# Fitting a nanobody to a Brevibacterium metalloprotease

An isoleucine on a glycine-rich loop stands out in this site on a Brevibacterium metalloprotease, a surface that mixes hydrophobic side chains with arginines. The binder is a nanobody. Every structure here, and every gain, loss or lack of effect, is computed rather than measured.

Target sequence: MTERPAEGFGRLLVERSGGIGGMLLVWEVDIDASTRRDDLGPRIAELPWSDSRQSDDGPQTTGADRFAYLIESRFGRVRFGESQMPSEWKQLVDDVREVVEPQRRQPG

Starting nanobody: QLQLVESGGGLVQAGGSMRLSCAASGSFFDDDMGWHRQAPGKQRELVAAILDGVPFYDDSVKGRFTISRDNTKNTVYLQMNSLKVEDTAVYYCARDSSGGSGELYWGQGTQVTVSS

The predicted pose of the binder on its target:
């Protein structure tokens, strides 16, 4: 069942680490202000934040993975290596790419 | 095995322009690609990169250099305009492949020399 929270769906943060030079890419979307609110909002609320293969620890990666993703919203926080990301999460990241351009951060 | 071949370097007068090319073996559709440079006695530094399809630049070259790529030719370019003597360095192409060993792939480098 899709929930409709009293204060809306909130913001979605996607971070990709492991890039050239240790660069961090960050996508941030205010879902409630987005033209995709009615599509993305319910999907984000229905995702298995508590049932994720990823805990609140670092990403699970294989030896072939170069990128790790952190996905965070008001509903929770998950991490995946690029090869371990389930299809529903991968689709969310792809949709976010269509909504906003990423910002870069230099390694800390 | 992945290979990167840089070309286009040489001698150019200050204020001039030069275009570097980096041909990659195999498709790099989802890969990060970048250009680094190393001047004598200095550490290698990132100059420009395409990260997740988006170009990013070091502040020292912003507005003067443009990174681009042609996926049909598996080639990444660095257009360098308004060159300065300080841009003199060996320029290296780098590739970060999701299917690789987890380390960057580097070309052998191409020398760029800017004379005053």
């Amino acid at each position: 069942m899709t929930e409709r929270p009293a204060e809306g769906f909130g913001r979605l943060l996607v971070e990709r680490s492991g890039g050239i030079g240790g660069m961090l890419l960050v996508w941030e979307v205010d879902i409630d202000a987005s033209t995709r609110r009615d599509d993305l909002g319910p999907r984000i609320a229905e995702l298995p934040w508590s049932d994720s293969r990823q805990s609140d620890d670092g990403p699970q990666t294989t030896g072939a993975d170069r990128f790790a993703y952190l996905i965070e919203s008001r509903f929770g926080r998950v991490r995946f290596g690029e090869s371990q990301m389930p299809s529903e999460w991968k689709q969310l990241v792809d949709d976010v790419r269509e909504v906003v351009e990423p910002q870069r951060r230099q390694p800390g | 095995q992945l290979q990167l071949v840089e070309s286009g370097g040489g001698l150019v007068q200050a204020g001039g322009s030069m275009r570097l090319s980096c041909a990659a073996s195999g498709s790099f559709f989802d890969d990060d690609m970048g250009w680094h440079r190393q001047a004598p006695g200095k550490q290698r530094e990132l100059v420009a990169a395409i990260l997740d399809g988006v170009p990013f630049y070091d502040d020292s070259v912003k507005g003067r250099f443009t990174i681009s790529r042609d996926n049909t030719k598996n080639t990444v370019y660095l257009q360098m305009n308004s060159l300065k003597v300080e841009d003199t360095a060996v320029y290296y192409c780098a590739r970060d492949s999701s299917g690789g060993s987890g380390e960057l792939y580097w070309g052998q480098g191409t020398q760029v020399t800017v004379s005053s």

Numbering runs sequentially along each chain, without an antibody scheme. Initially, the binder's CDR3 rests on that isoleucine, Ile20, while CDR1 forms a salt bridge with target Arg16. CDR2 covers target Met23, Leu25 and Trp27 and reaches Arg97, Pro102 and Arg104.

## Round 1

Problem: Binder Asp31, in CDR1, has no lasting target contact. What does Asp31 to Glu do?

Solution: Predicted binding is essentially unchanged, so the starting design remains the running best. Binder Leu51 and Asp96 add contacts with target Ile20, but the longer acid itself finds no partner.

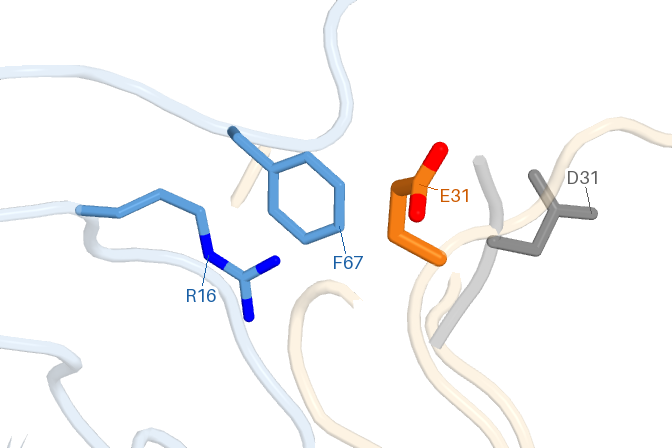
Asp31 to Glu near target Arg16 and Phe67, with the old side chain gray, the new one orange and target residues blue. Throughout, dashed lines are the polar contacts of just the one model drawn; the text follows the consensus of the predictions, so the two can differ.

## Round 2

Problem: Binder Ser98, in CDR3, grazes target Ala64, Asp65 and Arg66. How does Ser98 to Tyr fare?

Solution: The modelled interface holds level. The ring only brushes Arg66, apparently burying little surface, though binder Leu51 and Phe56 gain packing.

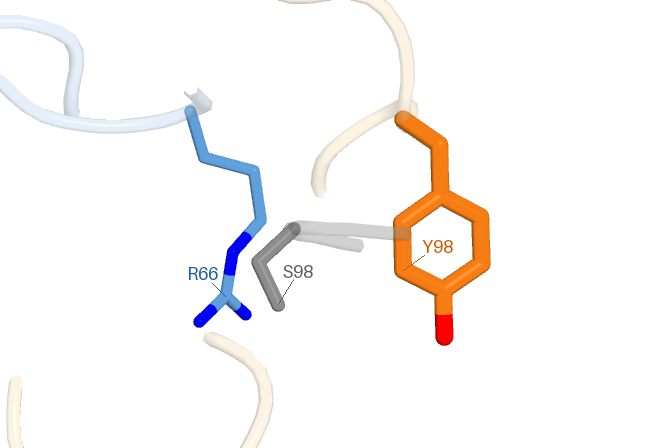
Ser98 to Tyr beside target Arg66, with the old binder overlaid on the new pose.

## Round 3

Problem: Binder Asp58 skims target Arg104, while Ser101 and Glu103 in CDR3 have no stable target partners. What follows from Asp58 to Gln, Ser101 to Leu and Glu103 to Asp?

Solution: Predicted binding stays about the same, probably because none of the new side chains engages the target.

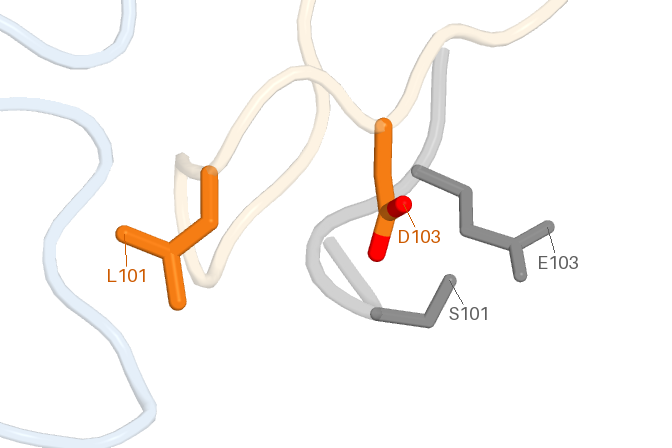
Ser101 to Leu and Glu103 to Asp, with the old binder overlaid on the new pose.

## Round 4

Problem: Binder Asp96, in CDR3, lies against target Ile20. What is the effect of Asp96 to Leu?

Solution: Predicted binding is about unchanged, and the mutation is not kept. Leucine reaches target Gly19, Arg66 and Phe67 as well as Ile20, so wider contact alone does not explain the outcome.

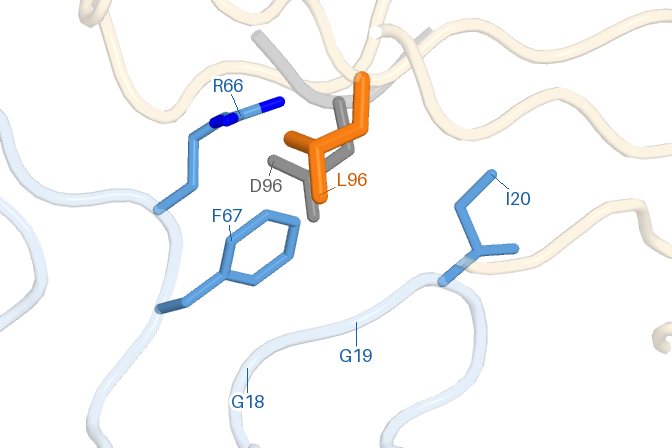
Asp96 to Leu among target Gly18, Gly19, Ile20, Arg66 and Phe67.

## Round 5

Problem: Binder Leu51, in CDR2, rests on target Met23 and Leu25. What happens with Leu51 to Asp?

Solution: Predicted binding is greatly reduced, and the nanobody can no longer be placed reliably. Burying a charge against these hydrophobic strand residues probably strips away its water without compensation.

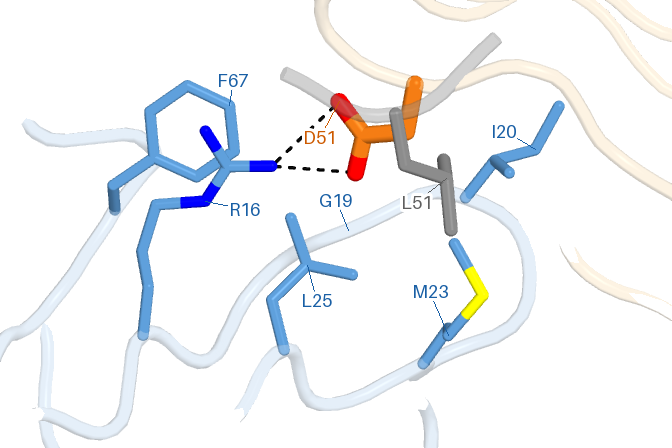
Leu51 to Asp with target Arg16, Gly19, Ile20, Met23, Leu25 and Phe67.

## Round 6

Problem: Binder Phe28 and Phe29, in CDR1, make no regular target contact, and Ala94, in CDR3, just reaches target Ile20. What comes of Phe28 to Ser, Phe29 to Ser and Ala94 to Trp?

Solution: The modelled interface improves, making this the running best. Trp94 presses on Ile20, and binder Asp96 hydrogen-bonds to that residue's backbone. Binder Leu46 meets target Arg104 and binder Phe56 meets target Gln103, while binder Asp32 leaves target Ile20 and Phe67. Covering isoleucine with a broad ring plausibly helps, but the mutations' effects cannot be separated.

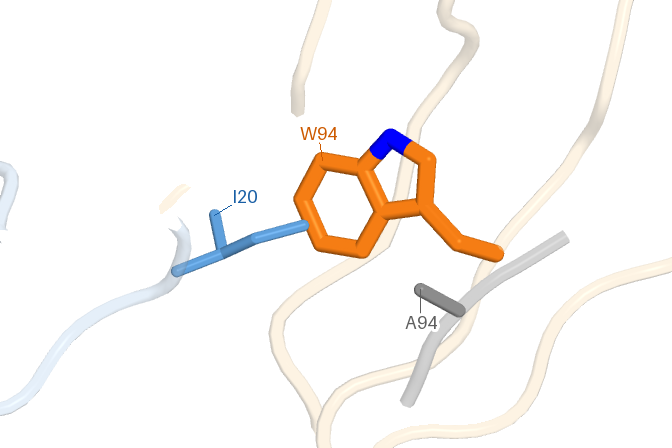
Ala94 to Trp beside target Ile20.

## Round 7

Problem: Binder Asp32, in CDR1, forms a salt bridge with target Arg16. What does Asp32 to Asn do?

Solution: Predicted binding falls sharply, leaving no dependable pose. Asparagine is similar in size but neutral, which suggests that the charge pairing is what matters.

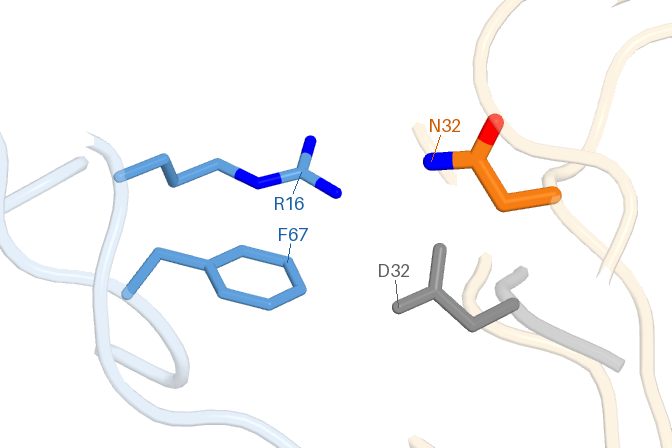
Asp32 to Asn near target Arg16 and Phe67.

## Round 8

Problem: Binder Trp94 covers target Ile20. Binder Asp96 bonds to Ile20's backbone and pairs with target Arg66, which binder Gly102 brushes. How do Trp94 to Ala, Asp96 to Ala and Gly102 to Ala fare together?

Solution: The modelled interface deteriorates badly. The pose shifts, the alanines make little or no contact, and binder Leu46, Ser98 and Trp106 lose packing, although Asp32 regains some. Lost support around Ile20 and Arg66 is a likely cause, with no single mutation isolated.

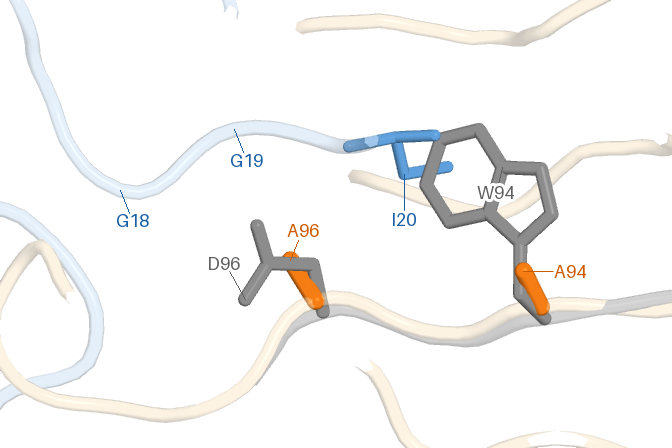
Asp96 to Ala and Trp94 to Ala near target Gly18, Gly19 and Ile20, with the old binder overlaid on the new pose.

## Round 9

Problem: Binder Ser101 has no settled contact with the target. What about Ser101 to Thr?

Solution: There is no appreciable change in predicted binding. Threonine also stays clear, so its extra methyl presumably has nothing to cover.

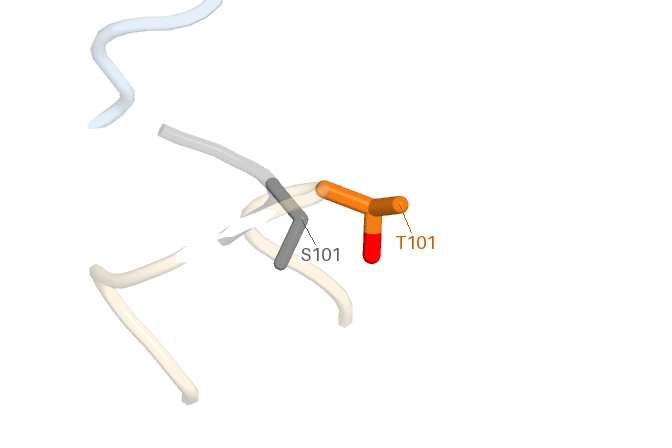
Ser101 to Thr, with no target residue close enough to draw.

## Round 10

Problem: Binder Leu51 touches target Met23 and Leu25, binder Asp52 lies on target Trp27 and salt-bridges Arg97, and binder Trp94 covers target Ile20. What results from Leu51 to Phe, Asp52 to Ile and Trp94 to Phe?

Solution: Predicted binding is much reduced. The replacements keep their neighbours, with Ile52 adding target Arg16 and binder His36 reaching Ile20, but the salt bridge disappears and binder Leu46 and Phe56 lose packing. The missing charge, crowding at position 51 or the smaller ring at 94 could each contribute.

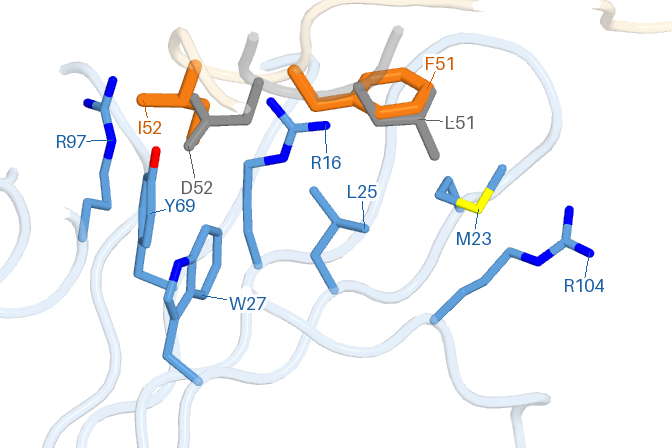
Asp52 to Ile and Leu51 to Phe with target Arg16, Met23, Leu25, Trp27, Tyr69, Arg97 and Arg104.

## Round 11

Problem: Binder Leu51 sits against target Met23 and Leu25. How does Leu51 to Trp fare?

Solution: The modelled interface deteriorates greatly. Tryptophan keeps Leu25 but trades Met23 for target Ile20 and Arg104, and binder Leu46 loses its contact with that arginine. The space seems to suit a hydrophobic side chain of moderate size.

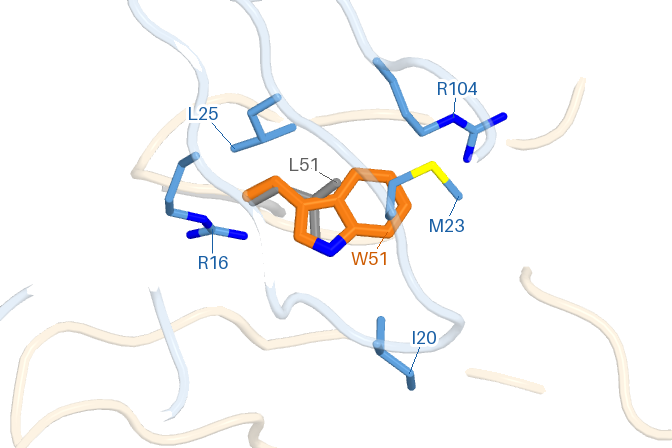
Leu51 to Trp with target Arg16, Ile20, Met23, Leu25 and Arg104.

## Round 12

Problem: Binder Gly102, in CDR3, lightly touches target Arg66. What does Gly102 to Asp bring?

Solution: Predicted binding is effectively unchanged. Despite its opposite charge, the aspartate only grazes Arg66 and forms no salt bridge.

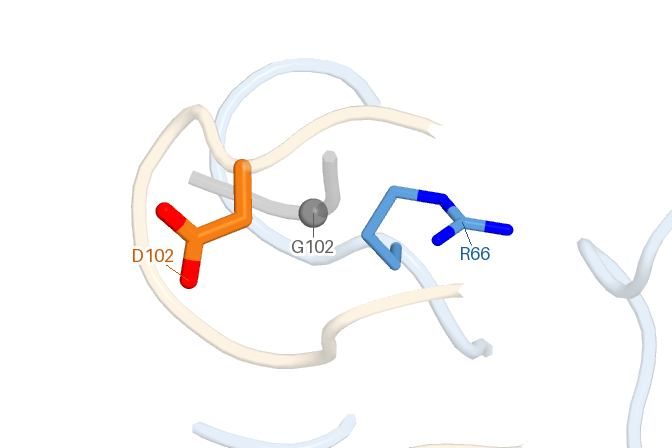
Gly102 to Asp near target Arg66.

## Round 13

Problem: Binder Asp52 contacts target Trp27 and Arg97, binder Phe56 spans target Leu25, Pro102, Gln103 and Arg104, and binder Leu104 meets target Ile20. What follows from Asp52 to Thr, Phe56 to Leu and Leu104 to Gln?

Solution: A large reduction in predicted binding follows. Thr52 still touches Arg97 but loses the salt bridge and Trp27, and Leu56 scarcely reaches the target. Gln104 keeps Ile20 and adds target Arg66. The CDR2 losses seem the likeliest cause, though the mutations came together.

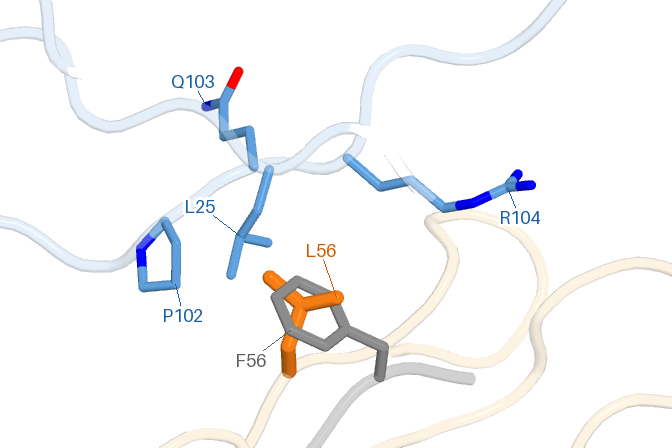
Phe56 to Leu with target Leu25, Pro102, Gln103 and Arg104.

## Round 14

Problem: The backbone of binder Gly99, in CDR3, hydrogen-bonds to target Glu82. What happens with Gly99 to Ile?

Solution: Predicted binding remains much the same. The bond vanishes and isoleucine finds no replacement, suggesting that this contact contributes little.

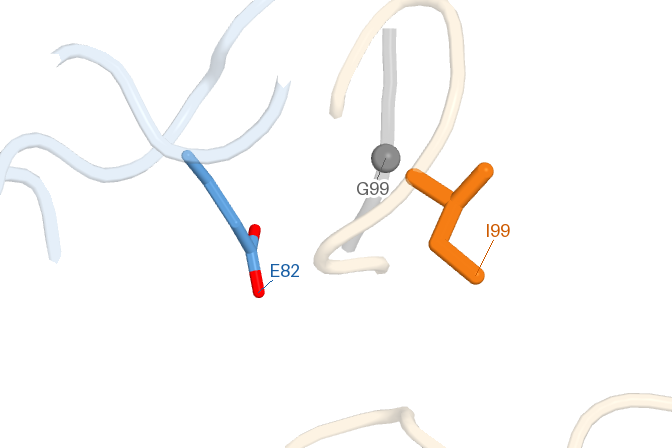
Gly99 to Ile near target Glu82.

## Round 15

Problem: Binder Phe56, in CDR2, lies across target Leu25, Pro102, Gln103 and Arg104. What is the effect of Phe56 to Val?

Solution: The modelled interface deteriorates severely. Valine retains only Arg104, probably being too short to span the surface that the flat ring covers.

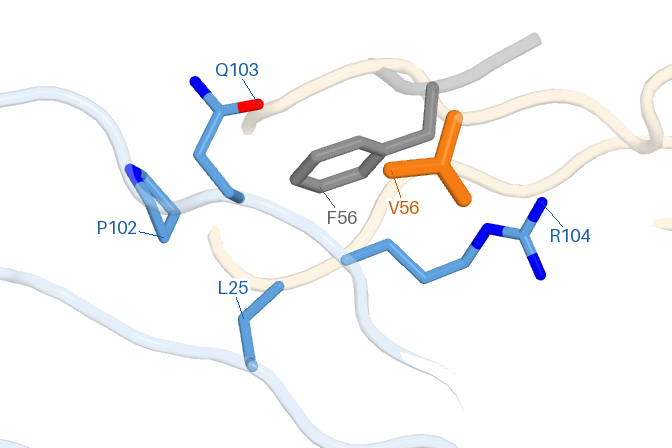
Phe56 to Val with target Leu25, Pro102, Gln103 and Arg104.

## Round 16

Problem: Binder Tyr57, in CDR2, makes glancing contact with target Arg104. How does Tyr57 to Glu fare?

Solution: Predicted binding is roughly unchanged. Glutamate makes no lasting contact, and a new salt bridge from binder Asp58 to Arg104 brings no evident net benefit.

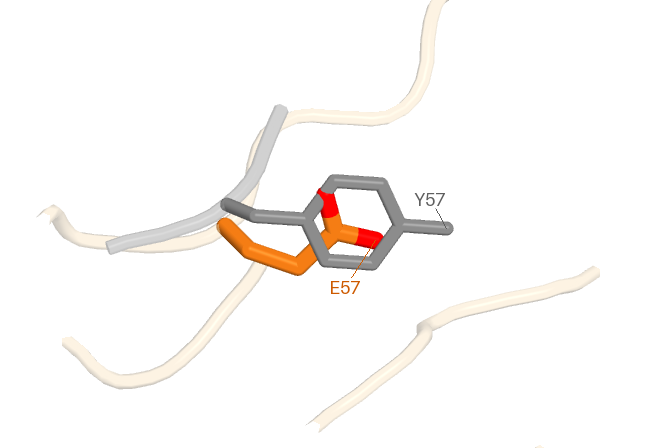
Tyr57 to Glu, with no target residue close enough to draw.

## Round 17

Problem: Binder Asp96 hydrogen-bonds to the backbone of target Ile20 and salt-bridges Arg66. What does Asp96 to Leu do alongside the round 6 mutations?

Solution: Predicted binding is improved, and this design becomes the running best. Leucine nestles against target Gly19, Arg66 and Phe67, with a backbone hydrogen bond to Arg66. That arginine also gains a backbone bond from binder Asp30, a salt bridge from Asp31 and packing from Ser98, which leaves Phe67.

The same mutation is neutral in round 4, so context matters. Here CDR1 may take over the charge pairing while leucine supplies hydrophobic packing.

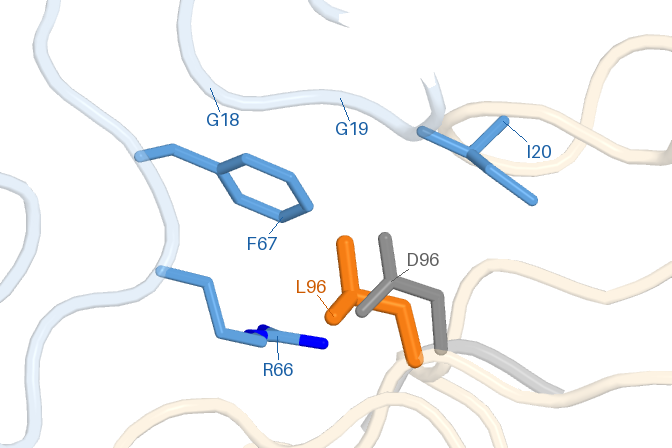
Asp96 to Leu among target Gly18, Gly19, Ile20, Arg66 and Phe67.

## Round 18

Problem: With Leu96 in place, binder Phe56 still covers target Leu25, Pro102, Gln103 and Arg104. What does Phe56 to Val do now?

Solution: Predicted binding is reduced. Valine hardly reaches even Arg104, again suggesting that this patch needs the ring's breadth.

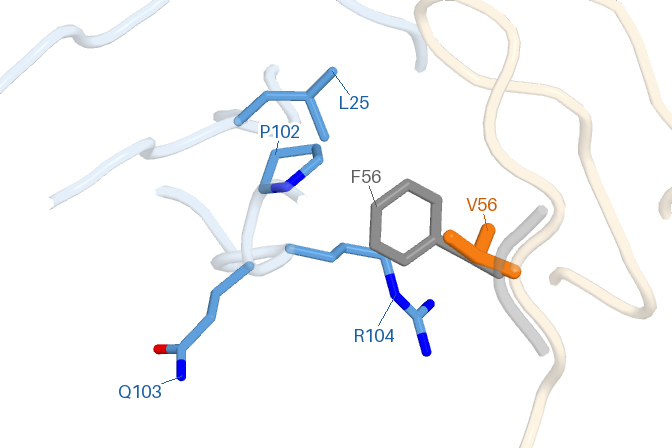
Phe56 to Val with target Leu25, Pro102, Gln103 and Arg104.

## Round 19

Problem: Binder Leu96 fits against target Gly19, Arg66 and Phe67. What comes of Leu96 to Phe?

Solution: The modelled interface improves, giving a new running best. Phenylalanine keeps the same partners and the backbone bond to Arg66, while binder Tyr57 loses its backbone bond to target Arg104. The contacts alone do not explain the gain, but the ring may fill the space between the target's loops more fully.

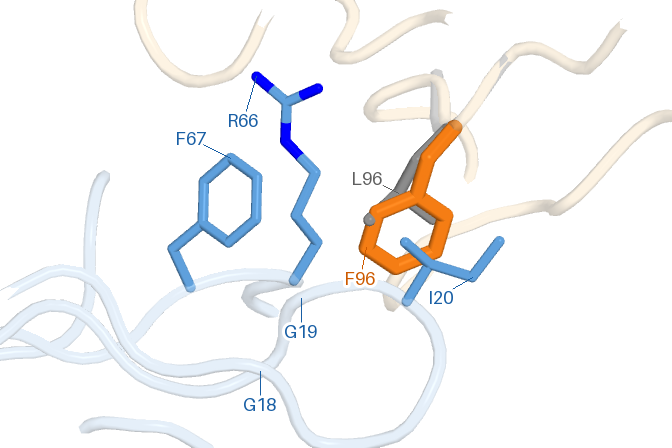
Leu96 to Phe among target Gly18, Gly19, Ile20, Arg66 and Phe67.

## What this target wants

The round 19 design is the best overall, with predicted binding greatly improved over the start. It carries Phe28 to Ser, Phe29 to Ser, Ala94 to Trp and Asp96 to Phe.

Final nanobody: QLQLVESGGGLVQAGGSMRLSCAASGSSSDDDMGWHRQAPGKQRELVAAILDGVPFYDDSVKGRFTISRDNTKNTVYLQMNSLKVEDTAVYYCWRFSSGGSGELYWGQGTQVTVSS

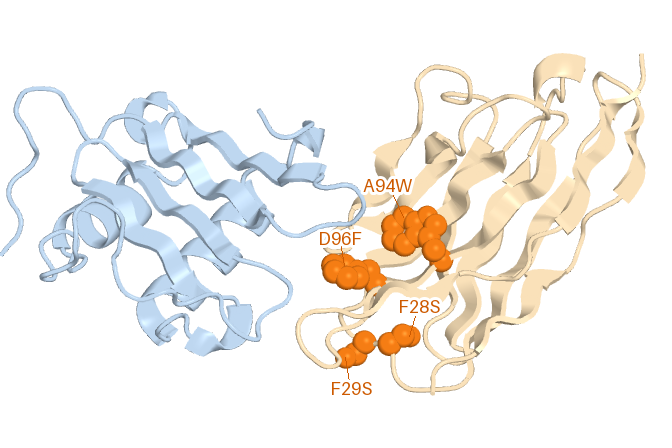
The final complex, with the target pale blue, the binder pale orange and side chains that differ from the start as orange spheres.

The predictions favor hydrophobic cover for the target's loops. Binder Trp94, Leu104 and Trp106 surround target Ile20, although Trp94 is never tested alone. Binder position 96 does best with phenylalanine against target Gly19, Arg66 and Phe67, while binder Asp31 pairs with Arg66.

In CDR2, they favor a medium-sized Leu51 on target Leu25 and an aromatic Phe56 reaching from there to target Pro102, Gln103 and Arg104. They also favor acids facing arginines: binder Asp32 with target Arg16 and, less certainly because it changes only in combinations, binder Asp52 with target Arg97.

The changes to avoid, by these predictions, are neutralizing binder Asp32, putting an acid or a bulky ring at 51, shrinking Phe56, and probably trimming both 94 and 96 to alanine. The substitutions tried at lightly engaged binder positions, such as 57, 98, 99 and 101, make little difference.